A protein surface that mixes aromatic rings with charged side chains poses a double problem: a binder must cover the greasy parts while giving any polar group it buries a partner in place of water. Here that surface belongs to the DNA-binding protein RFX6 from Acari, possibly a single domain of it. All structures and outcomes below are computed, and none has been measured.

Target: MPIYFFEFLYQRLESNYELKEGICLPRCLLYQHYLDYTRKNSCKAIGAAAFGKLVRQKFPKITTRRLGTRGQSKYHYYGVGIRKTSIYFADEKQIQNQNKIQNSNTLLISDK

The starting binder has 64 residues and meets the target with two helices and a trailing loop: SPEDKERSRRIKILIELLRIIRKRVERLRKEGSKRAKRIARILERIARRFNLEAYILFAQIPPQ

Each mutant is built on, and compared with, the best design so far, called the reference. Mutations are always in the binder.

## Mutant 1: R19→S/I61→H

In helix 1, R19 packs on target E7; in the loop, I61 lies against target K53 and hydrogen-bonds to it through the backbone. With R19→S/I61→H, predicted binding weakens sharply. S19 still touches E7, but H61 trades K53 for a hydrogen bond to target Q57, and binder A54 leaves target F6. Losing a positive charge beside E7 may hurt, as may losing the K53 bond.

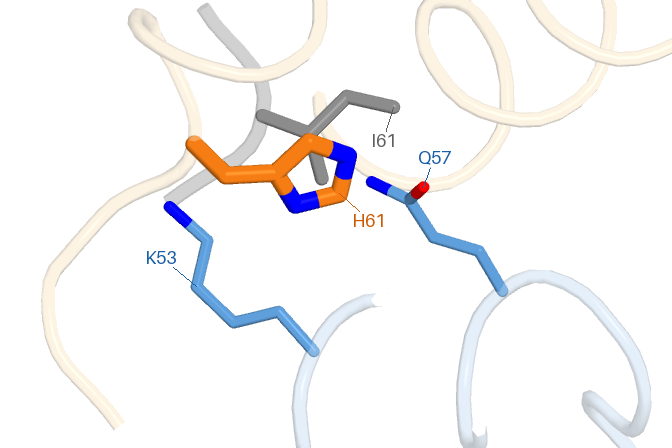
I61→H near target K53 and Q57, with old side chains gray, new ones orange and target residues blue. Dashes in these pictures mark polar contacts in a single prediction; only those that persist from model to model count as bonds in the text.

## Mutant 2: L52→A

L52, in helix 2, has no lasting contact with the target. The L52→A mutant's predicted binding parallels the reference, which stays. Alanine makes no contact either, and it suits a helix, so little is probably disturbed.

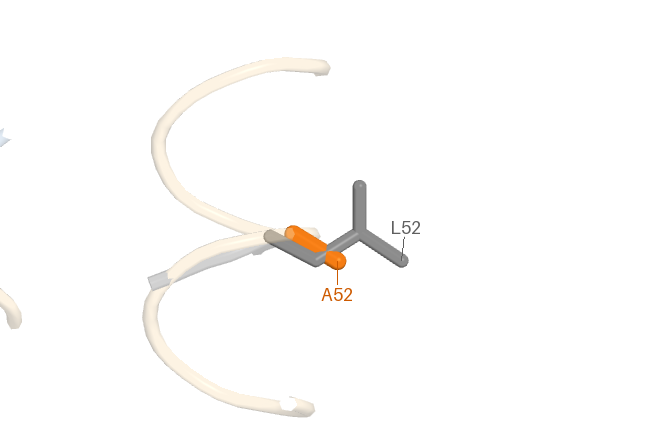
L52→A, with no target residue near enough to draw.

## Mutant 3: F58→R/I61→M

F58, in helix 2, packs on target F6, K53 and L54, and both it and I61 make backbone hydrogen bonds to K53. The predicted consequence of F58→R/I61→M is a large loss. The model cannot place this binder reliably. Arginine on a greasy patch beside a lysine is a plausible cause, though the mutations are not separated.

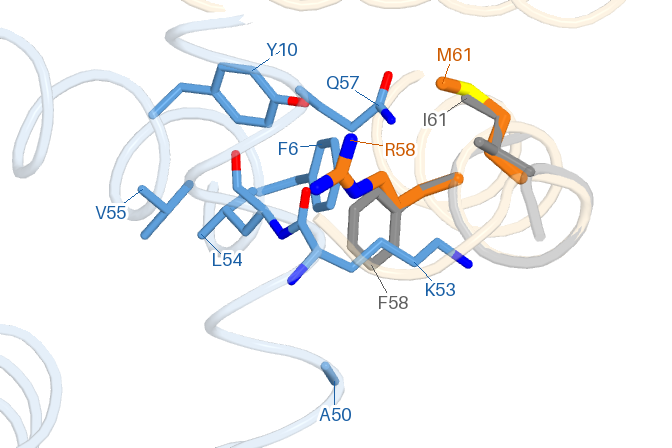
F58→R/I61→M laid onto the earlier design's pose, by target F6, K53 and L54.

## Mutant 4: Y55→G/F58→L

Y55 rests on target M1 and F6, one helical turn from F58 and its contacts with target F6, K53 and L54. Y55→G/F58→L is predicted to bind more tightly and becomes the reference. G55 only grazes F6, L58 keeps the packing and backbone bond with K53, and binder I11 leaves target Y10. Shedding two rings might let the helix settle more comfortably, but the thinner contacts do not explain the gain.

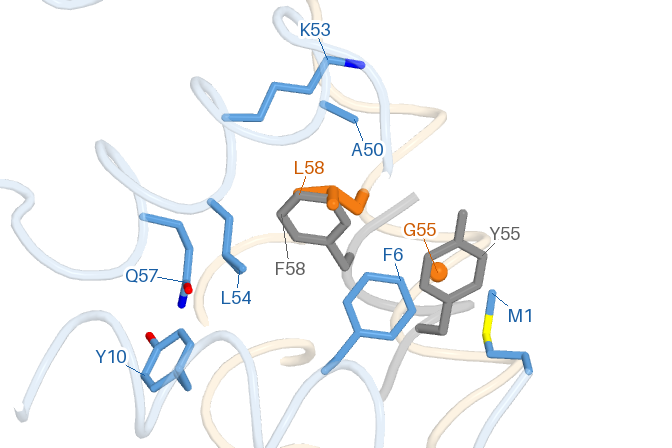
Y55→G/F58→L near target M1, F6, K53 and L54.

## Mutant 5: L18→I/R48→W

L18, in helix 1, packs on target Y4 and E7, while R48, in helix 2, covers target I3. With L18→I/R48→W, modelled binding weakens greatly. No dependable pose emerges. Isoleucine branches closer to the backbone than leucine, and tryptophan is bulky and rigid, so either could spoil the fit.

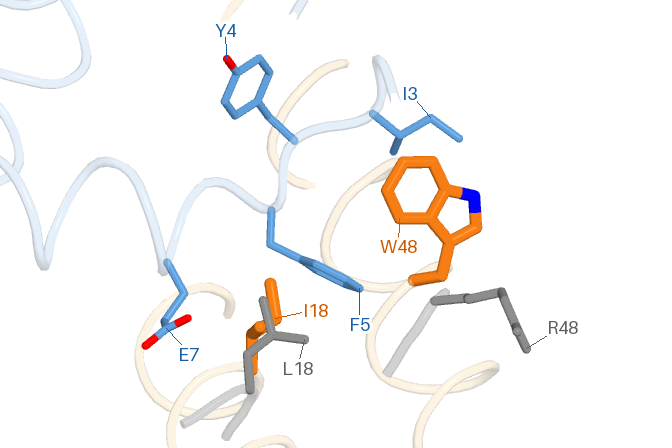
L18→I/R48→W beside target I3, Y4 and E7.

## Mutant 6: I61→L

In the current reference, I61 holds target K53 only through a backbone hydrogen bond. The I61→L mutant outperforms the reference in predicted binding and replaces it. L61 keeps that bond and adds packing on target Q57. Nearby, binder A59 takes over L58's backbone bond to K53, L58 reaches target L54, and binder Q64 meets target R27. Moving the side chain's branch outward seems to help the whole segment seat itself.

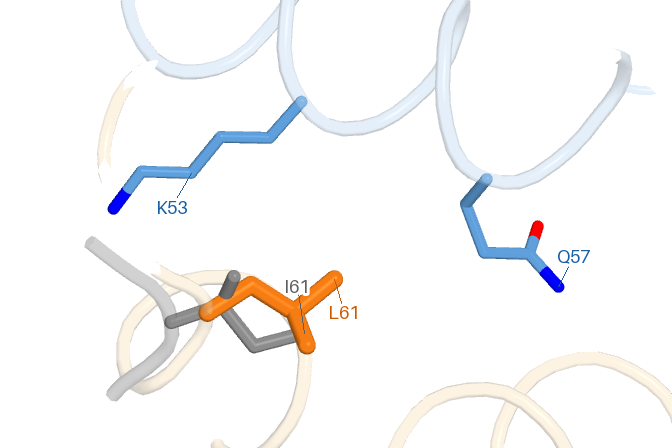
I61→L beside target K53 and Q57.

## Mutant 7: N51→K

N51, in helix 2, hydrogen-bonds to the backbone of target P2, F5 and F6 and packs on target I3. For N51→K, the prediction is a heavy loss of binding. The complex has no trustworthy arrangement. Asparagine's short amide both donates and accepts hydrogen bonds, whereas lysine is longer, charged and only a donor, so it probably cannot satisfy this stretch of backbone.

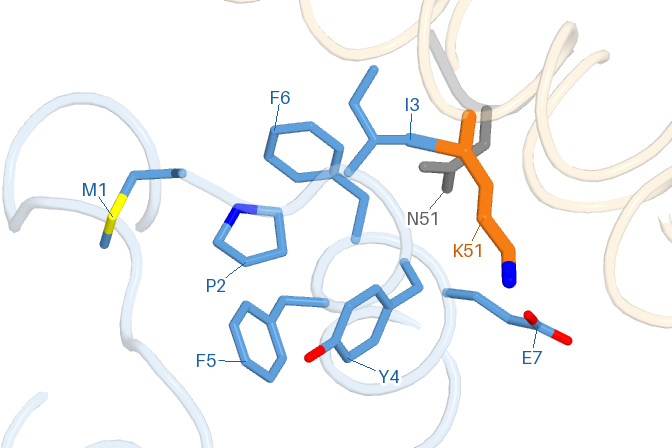
N51→K among target residues M1 to E7.

## Mutant 8: R22→Q/R48→P

R22, in helix 1, forms a salt bridge with target E7 and packs on target Y4 and F8; R48 lies on target I3. R22→Q/R48→P is expected to bind far more loosely than the reference. The model finds no convincing placement. Glutamine cannot make the salt bridge, and proline tends to break helices, so both are suspects.

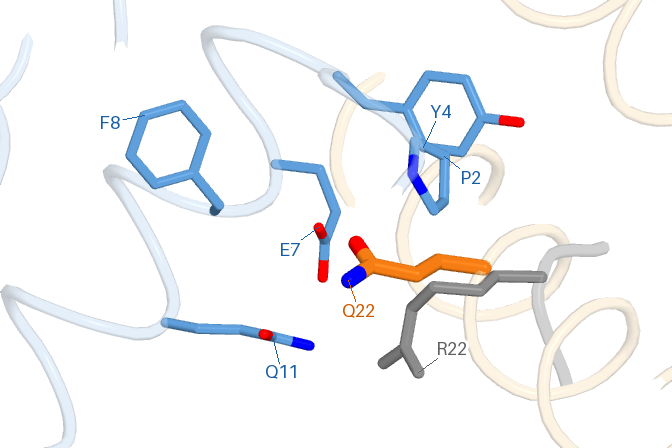
R22→Q near target Y4, E7 and F8.

## Mutant 9: K12→S/F50→Y

K12, in helix 1, just brushes target Y10 and Q57, and F50, in helix 2, has no regular target contact. With K12→S/F50→Y, predicted binding improves, and this becomes the reference. S12 hydrogen-bonds to Q57, while Y50 stays out of contact. A short hydroxyl may pair with Q57 more readily than a floppy lysine does, but an indirect contribution from Y50 cannot be excluded.

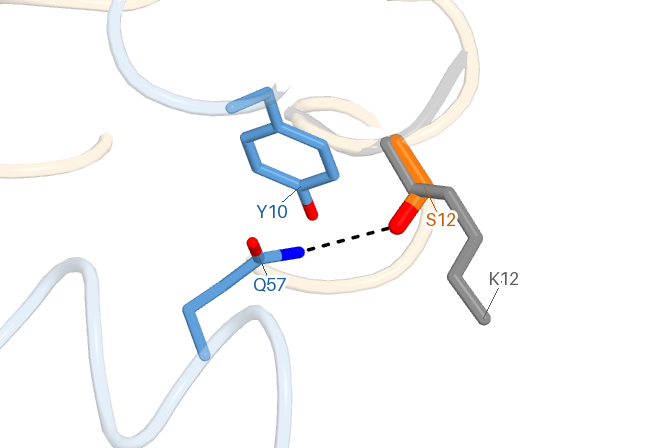
K12→S beside target Y10 and Q57.

## Mutant 10: L61→M/P63→A

L61 packs on target Q57 and bonds through its backbone to target K53, which the loop residue P63 hardly reaches. The L61→M/P63→A mutant roughly matches the reference in computed binding and is not kept. M61 retains the backbone bond without the Q57 packing, and A63 skims K53 and target R56. The loop apparently tolerates some variation while that bond survives, and methionine now looks a less likely culprit in mutant 3.

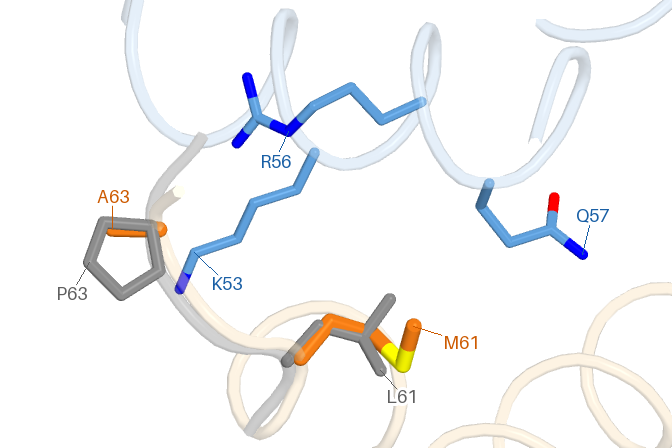
L61→M/P63→A near target K53, R56 and Q57.

## Mutant 11: L18→R/L58→F

L18 sits on target Y4 and E7, and L58 on target F6, K53 and L54. L18→R/L58→F brings a large predicted loss. The binder docks differently: R18 hydrogen-bonds to target T38 and the backbone of target L35 and C43, while F58 packs on target R27, C28, Y31, A48 and F51. Phenylalanine at 58 fit the original site in the starting design, so the charge at 18 is the likelier disruptor.

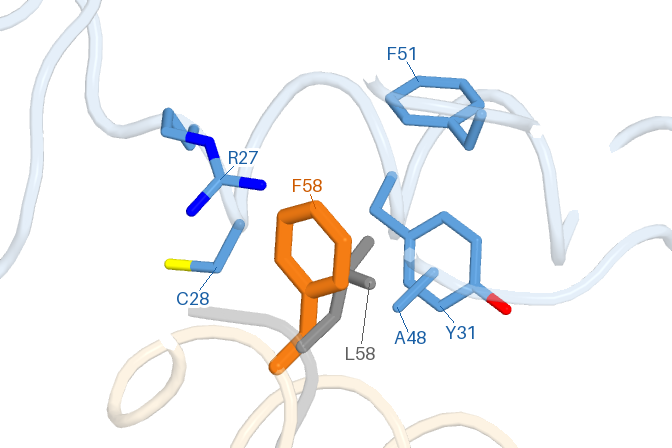
L58→F by target R27, C28, Y31, A48 and F51, with the old binder laid onto the new pose.

## Mutant 12: S12→E/V25→L

S12 hydrogen-bonds to target Q57, and V25, in helix 1, is at the fringe of target Y4. S12→E/V25→L is predicted to be much looser than the reference. E12 bonds to target Y10 as well as Q57, L25 packs on Y4, and binder Q64 reaches target Y77. However, binder A47 loses Y4 and binder L61 loses Q57. The larger side chains may be displacing established packing, a reminder that new contacts can carry a price.

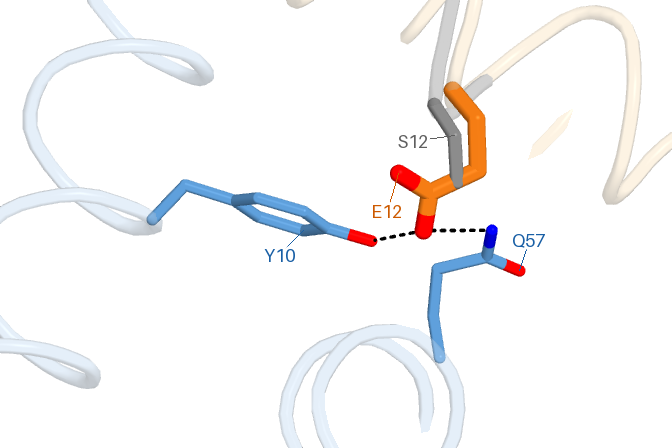
S12→E beside target Y10 and Q57.

## Mutant 13: R19→L

R19 lies against target E7. With R19→L, predicted binding drops steeply. L19 touches E7 and target Q11, and some contacts form elsewhere, but binder L18 and R22 both leave target Y4 and binder E44 leaves target I3. Serine in mutant 1 also touched E7, so contact alone seems insufficient; arginine's positive charge may help keep the helix in register.

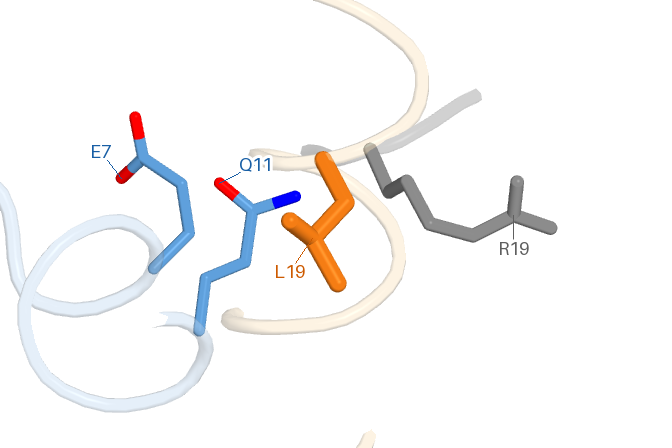
R19→L near target E7 and Q11.

## Mutant 14: R22→L

R22 combines its salt bridge to target E7 with packing on target Y4 and F8. The R22→L mutant falls far short of the reference in modelled binding. L22 keeps only Y4. Binder L18 also loses Y4, E44 loses target I3, and N51 loses its bond to the backbone of target F5. Arginine's charge and reach appear to steady the neighboring contacts too.

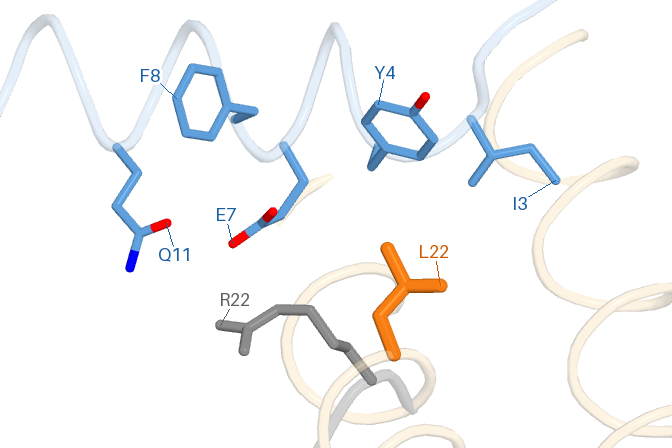
R22→L beside target Y4, E7 and F8.

## Mutant 15: I21→L/L58→I

I21, in helix 1, scarcely meets target Y4, while L58 packs on target F6, K53 and L54. I21→L/L58→I makes no clear difference to predicted binding, so the reference stands. L21 remains peripheral. I58 keeps F6 and L54, and binder L61 picks up the packing on K53, which may compensate.

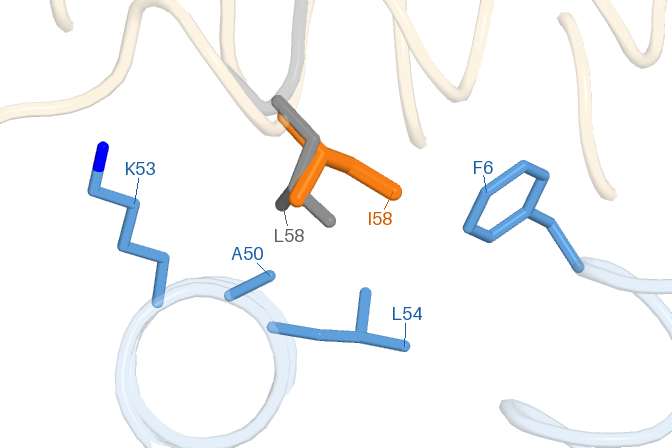
L58→I near target F6, A50, K53 and L54.

## Mutant 16: L58→I

Here L58, with its contacts to target F6, K53 and L54, changes alone. The prediction for L58→I is about level with the reference, which stays. Again I58 holds F6 and L54 while binder L61 covers K53, though binder Q64 leaves target R27. This patch seems to accept either isomer, and I21→L was probably neutral too.

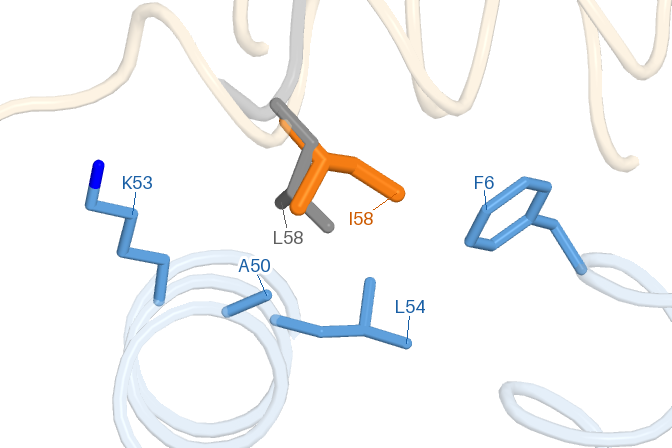
L58→I on its own, by target F6, A50, K53 and L54.

## Mutant 17: L18→Y

L18 nestles against target Y4 and E7. With L18→Y, computed binding weakens severely. No reliable pose is found. Since this mutation comes alone, it shows that position 18 is sensitive in the model, probably because a rigid ring with a hydroxyl does not fit leucine's space.

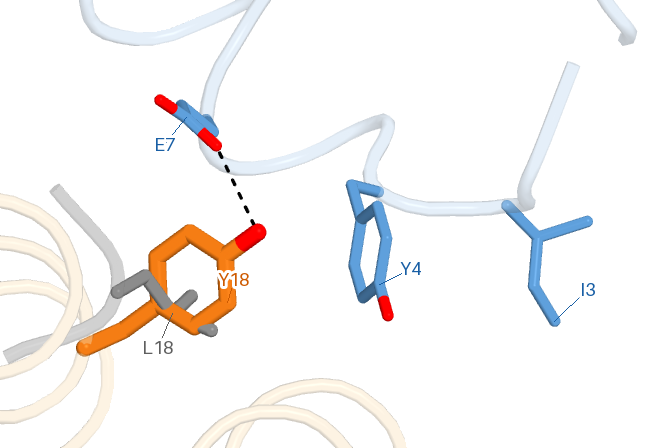
L18→Y near target I3, Y4 and E7.

## Mutant 18: L18→F/I21→V

L18 packs on target Y4 and E7, with I21 at the edge of Y4. The L18→F/I21→V mutant badly underperforms the reference in predicted binding. Its placement is again uncertain. Phenylalanine lacks tyrosine's hydroxyl, which points to ring size or shape as the trouble, although V21 could contribute.

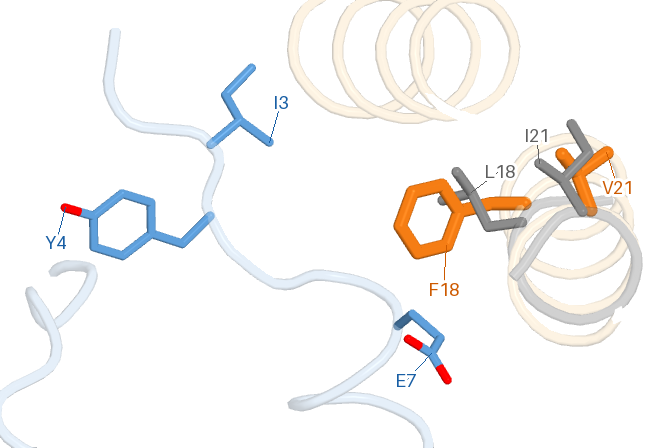
L18→F/I21→V near target I3, Y4 and E7.

## What this target wants

The best design is mutant 9, carrying K12→S/F50→Y/Y55→G/F58→L/I61→L: SPEDKERSRRISILIELLRIIRKRVERLRKEGSKRAKRIARILERIARRYNLEAGILLAQLPPQ

It is predicted to bind far better than the starting design, with a confidently modelled interface.

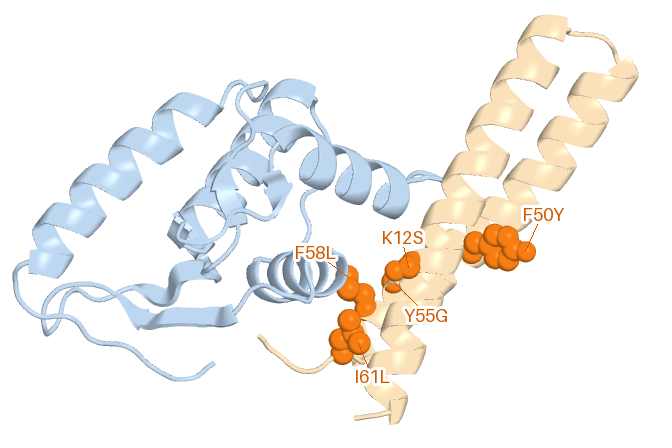
The final complex, target pale blue and binder pale orange, with side chains that differ from the start as orange spheres.

At the target's N-terminal stretch, the predictions favor keeping the original chemistry: binder L18 against target Y4, arginines at 19 and 22 beside target E7, and N51 bonding to exposed backbone. Binder I15, E44, A47, R48 and A54 pack around these, although none is tested alone.

Around target K53, L54 and Q57, they favor medium aliphatic side chains: leucine or isoleucine at binder 58, and leucine at 61, with the backbone bonds to K53 intact. G55 comes paired with L58, and S12, a small polar partner for Q57, comes paired with Y50, so their individual worth is unknown. Positions 21, 52 and 63 look tolerant of modest changes.

The predictions argue against rings at 18, lysine at 51, and stripping the charge from 19 or 22. On weaker evidence from paired mutations, they also discourage isoleucine or arginine at 18, arginine at 58, proline or tryptophan at 48, and enlarging 12 and 25 together.